# Tuning a nanobody against an archaeal thioredoxin

This site on an archaeal thioredoxin poses a mixed chemical problem. A binder has to cover prolines and aliphatic side chains while accommodating an arginine, a lysine and exposed backbone groups, which are costly to bury without partners.

Target sequence: MSGMADYPAVPVKVEDSTFDQFVQKYSLTVIDCWAPWCGPCRIVGPIVDALAKEYSGKVVFGKLNTDENPAVSGRFGIMAIPTMLVVKQGKLVDQIVGAVPKAKIEAVLKKYM

Starting nanobody: QVQLQESGGGLVQAGGSLRLSCAASGSFFGILWMGWYRQAPGKEREQVAGIFSDGETRYADSVKGRFTISRDNDTVYLQMNSLKPEDTAVYYCAAVVLLSPEPEDLEQYWGQGTQVTVSS

Numbering runs sequentially along each chain rather than following an antibody scheme. All structures and changes in binding were computed, not measured. Each candidate was made from, and compared with, the best design so far, called the baseline.

## 1. W33M and R58S

With W33M and R58S, both in the binder, predicted affinity was far lower. Trp33 in CDR1 had covered the target's Gly39, Pro40 and Ile43, while Arg58 in CDR2 hydrogen-bonded to the target's Pro36 backbone. Losing either the broad ring or the long hydrogen-bond donor could have hurt, but no reliable complex emerged to show which.

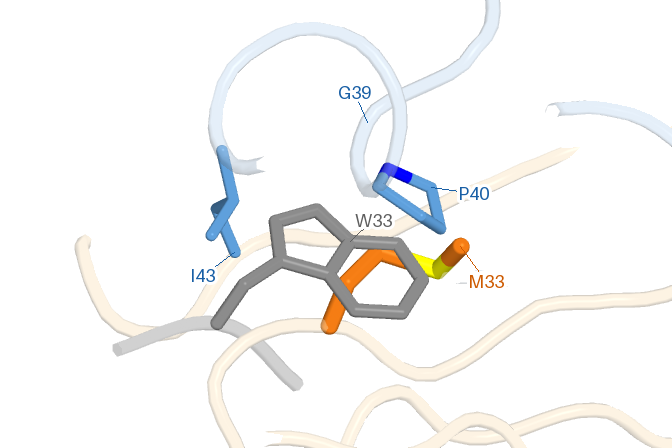
W33M near target Gly39, Pro40 and Ile43, with the old side chain gray, the new one orange and target residues blue. Only one of the repeated predictions is pictured each time, with dashes for its possible hydrogen bonds; the discussion ignores those that don't recur across predictions.

## 2. E104F

E104F, in CDR3, gave much higher predicted affinity and became the baseline. Glutamate had lain against target Ile47 and formed a salt bridge with Lys102. Phenylalanine gave up that bridge, kept the backbone hydrogen bond to Lys102 and extended the packing to Pro46 and Ala50. Covering this nonpolar helix face was apparently worth more than the charge pair.

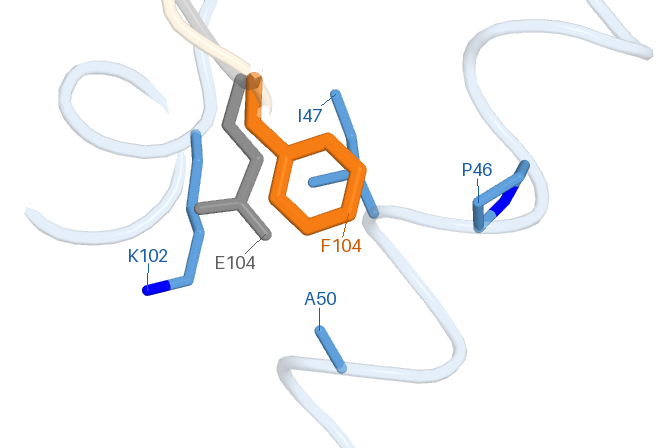
E104F with target Pro46, Ile47, Ala50 and Lys102.

## 3. F52I and L106G

Predicted affinity was far lower for F52I with L106G. The binder's Phe52 had rested on target Gly39, Arg42 and Ile43, and its Leu106 on Ile47. Both substitutions removed hydrophobic surface, and glycine may also have loosened CDR3, though the binding mode was too uncertain to assign blame.

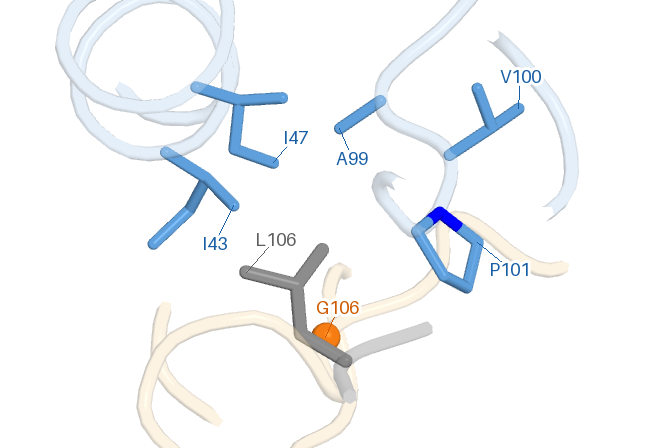
L106G with target Ile43, Ile47, Ala99, Val100 and Pro101.

## 4. Q108L

Q108L alone left predicted affinity much lower. The binder's Gln108 had only grazed target Pro40 and Ala99, and the leucine variant could not be placed confidently. So little contact did not explain so large a loss.

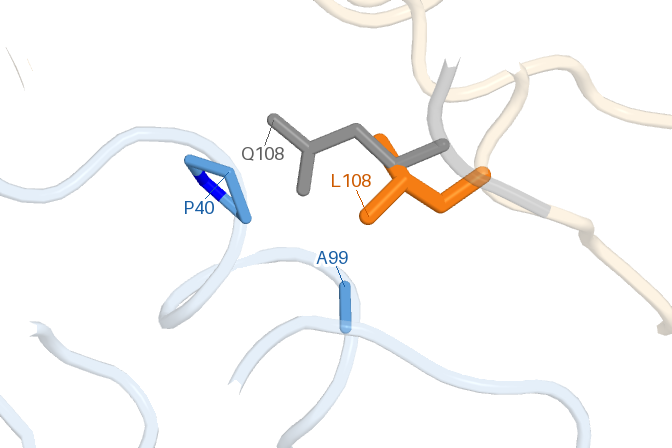
Q108L with target Pro40 and Ala99.

## 5. R58Y and E107N

Combining R58Y and E107N gave far lower predicted affinity. In the baseline, binder Arg58 hydrogen-bonded to the backbone of target Pro36 and Cys38 and lay against Trp37 and Arg42, whereas Glu107 merely brushed Ala99. Arginine had more to lose, making it the likelier cause, but there was no dependable structure to check.

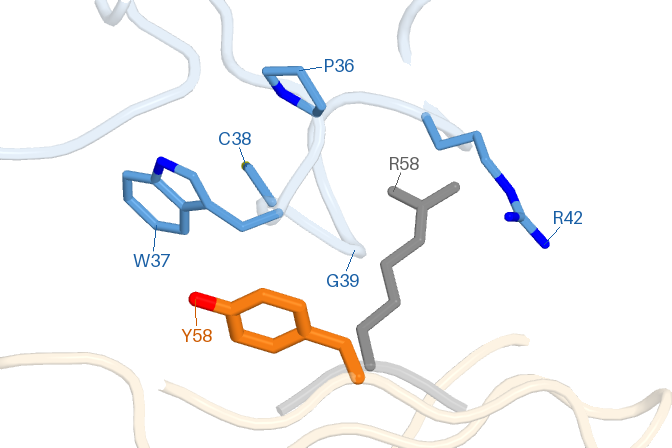
R58Y with target Pro36, Trp37, Cys38, Gly39 and Arg42.

## 6. L106P

For L106P, predicted affinity was much lower. Proline kept leucine's contact with target Ile47 and added Ile43, but other contacts shifted, and the binder's Asp54 lost its salt bridge to target Arg42. The rigid ring may have reshaped CDR3 and disturbed how the whole nanobody sat.

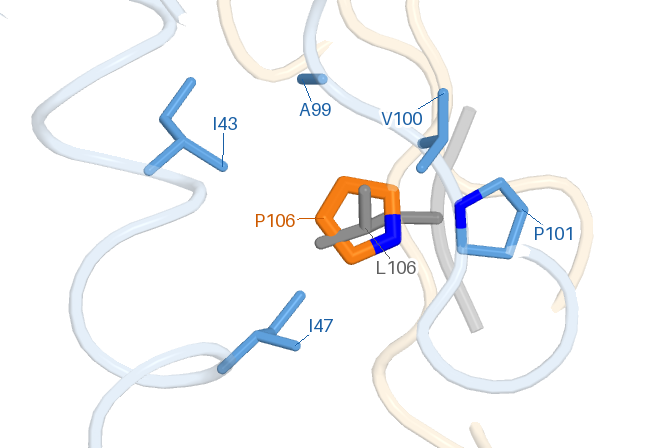
L106P with target Ile43, Ile47, Ala99, Val100 and Pro101.

## 7. V96I and E107D

Predicted affinity was higher with V96I and E107D, and both were carried forward. Binder Val96 had touched target Pro40 and Ile43, and isoleucine also reached Ala99. Asp107 stayed peripheral, skimming Pro101 as well as Ala99. Fuller nonpolar packing was plausible, but neither substitution was tested alone.

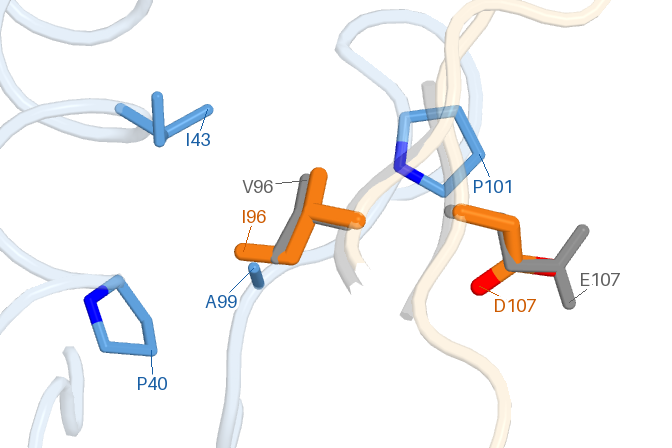
V96I and E107D with target Pro40, Ile43, Ala99 and Pro101.

## 8. R58E and I96V

R58E with the reversion I96V produced lower predicted affinity. Glu58 replaced a like-charge pairing with a salt bridge to target Arg42 and hydrogen-bonded to the Gly39 backbone. However, arginine's bonds to Pro36 and Cys38 disappeared, as did those from the binder's framework Gln47 to target Gly39 and Ile81. Valine touched the same residues as isoleucine, so the lost hydrogen bonds seemed the likelier explanation.

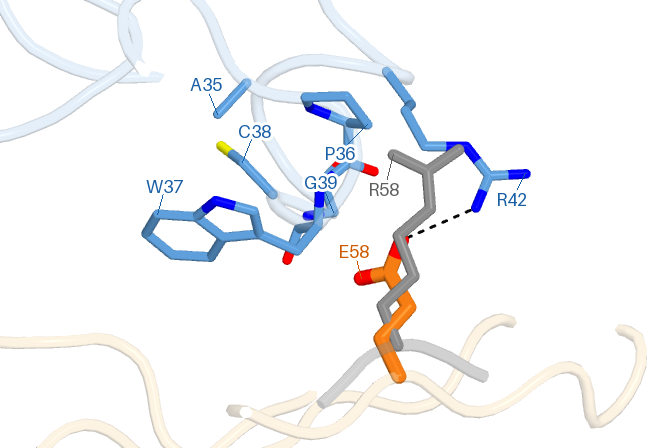
R58E with target Ala35, Pro36, Trp37, Cys38, Gly39 and Arg42.

## 9. L32F and L106I

The pair L32F and L106I had far lower predicted affinity. The binder's Leu32 and Leu106 had packed against target Ile43 and Ile47, respectively. Both replacements were still hydrophobic, which suggested a problem of shape, although no trustworthy complex was obtained.

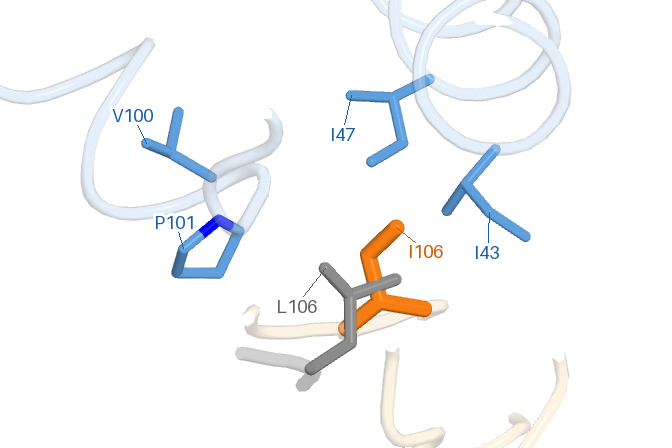
L106I with target Ile43, Ile47, Val100 and Pro101.

## 10. E56W and R58E

Predicted affinity came out much lower for E56W plus R58E. Tryptophan could not reproduce binder Glu56's salt bridge to target Arg42, and glutamate could not donate Arg58's hydrogen bonds to the target backbone. The arrangement was uncertain, but CDR2 probably suffered from losing both.

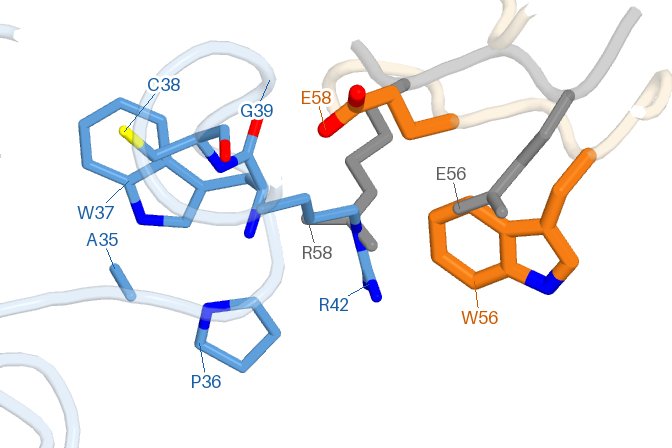
R58E and E56W with target Ala35, Pro36, Trp37, Cys38, Gly39 and Arg42.

## 11. F52Y

F52Y left predicted affinity about the same, and the baseline stood. Tyrosine kept the ring's packing on target Gly39, Arg42 and Ile43 and added a hydrogen bond to the Gly39 backbone, while binder Arg58 stopped packing against Arg42. The new bond may only have repaid the cost of taking a hydroxyl out of water.

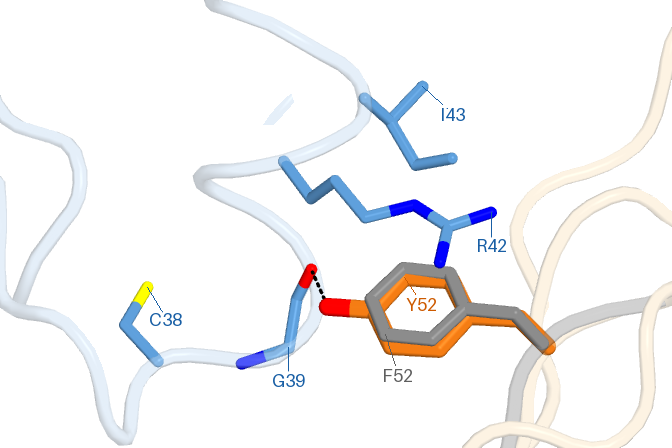
F52Y with target Cys38, Gly39, Arg42 and Ile43.

## 12. F104Y and L106I

Together, F104Y and L106I gave higher predicted affinity and formed the new baseline. Tyrosine retained phenylalanine's contacts with target Pro46, Ile47, Ala50 and Lys102. Where leucine had packed only on Ile47, isoleucine also met Ala99, Val100 and Pro101, a possible source of the gain. Its acceptance here also cast suspicion on L32F in candidate 9.

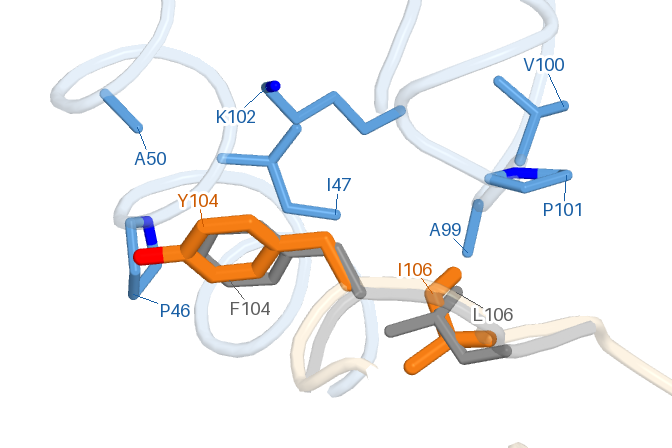
F104Y and L106I with target Pro46, Ile47, Ala50, Ala99, Val100, Pro101 and Lys102.

## 13. F52Y and I96V

Predicted affinity was essentially unchanged by F52Y with I96V, and neither was kept. Binder Tyr52 again bonded to the target's Gly39 backbone, but lost Ile43. Valine matched isoleucine's contacts with target Pro40, Ile43 and Ala99, suggesting that either could serve at position 96.

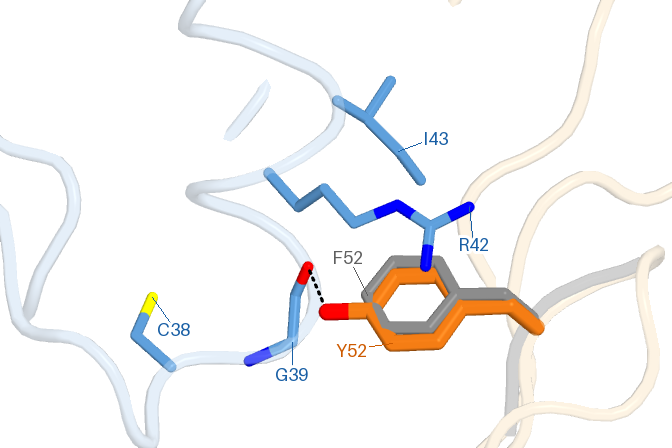
F52Y with target Cys38, Gly39, Arg42 and Ile43.

## 14. P101D and Y104F

P101D with Y104F made little difference to predicted affinity, so the baseline stayed. The binder's own position 101 had no lasting target contact as proline or aspartate. Phenylalanine reproduced tyrosine's contacts with target Pro46, Ile47, Ala50 and Lys102, implying that the ring mattered more than the hydroxyl.

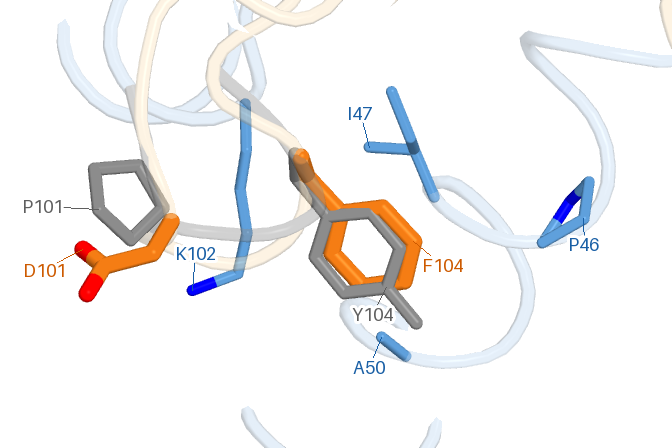
Y104F and P101D, with target Pro46, Ile47, Ala50 and Lys102 drawn.

## 15. Q108T

With Q108T, predicted affinity held roughly level, and glutamine was retained. Threonine exchanged glancing contacts with target Pro40 and Ala99 for a hydrogen bond to the Ala99 backbone. Set beside Q108L, this hinted that the position suited polar side chains.

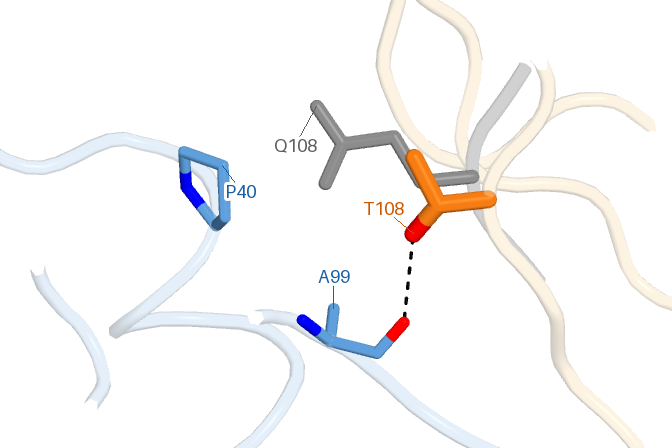
Q108T with target Pro40 and Ala99.

## 16. R58S and I106Y

R58S with I106Y resulted in far lower predicted affinity. Serine was probably too short for binder Arg58's bonds to target Pro36 and Cys38, and tyrosine may have crowded the space Ile106 filled between target Ile47 and Ala99, Val100 and Pro101. Without a credible complex, both remained guesses.

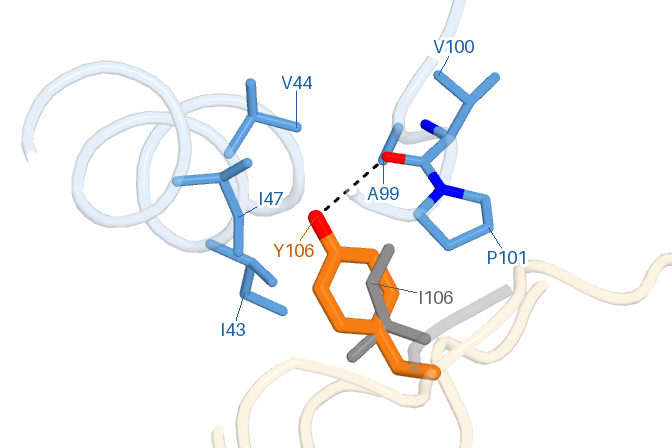
I106Y with target Ile43, Val44, Ile47, Ala99, Val100 and Pro101.

## What the target wanted

Candidate 12 was best overall, carrying V96I, E104Y, L106I and E107D. Its modelled interface was confident, and its predicted affinity was far higher than the starting nanobody's.

Final sequence: QVQLQESGGGLVQAGGSLRLSCAASGSFFGILWMGWYRQAPGKEREQVAGIFSDGETRYADSVKGRFTISRDNDTVYLQMNSLKPEDTAVYYCAAIVLLSPEPYDIDQYWGQGTQVTVSS

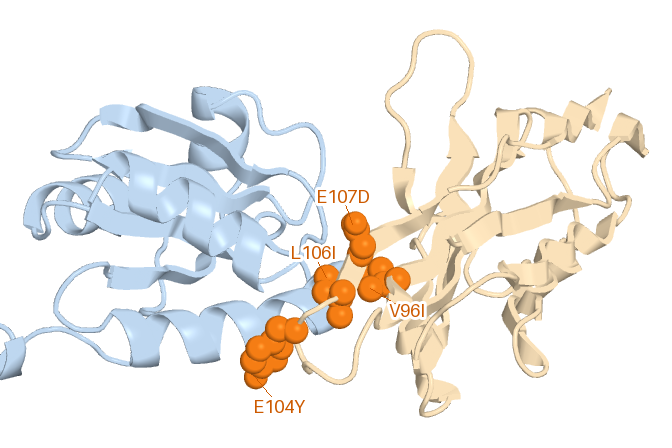
The final complex, with the target pale blue, the binder pale orange and side chains that differ from the start as orange spheres.

The predictions favored an aromatic ring at binder position 104, over target Pro46, Ile47 and Ala50, with isoleucine at 106 and isoleucine or valine at 96 covering the adjoining nonpolar surface. Binder Leu32, Trp33 and an aromatic residue at 52 completed the packing around target Gly39, Pro40 and Ile43.

On the polar side, they favored keeping binder Asp54 and Glu56 against target Arg42, and Gln47 and Arg58 against the target backbone. Every candidate that replaced Arg58 had lower predicted affinity, although each carried a second substitution. The clearest things to avoid were proline at 106 and leucine at 108, while glycine or tyrosine at 106, phenylalanine at 32 and loss of the ring at 33 or 52 were suspect only from paired substitutions.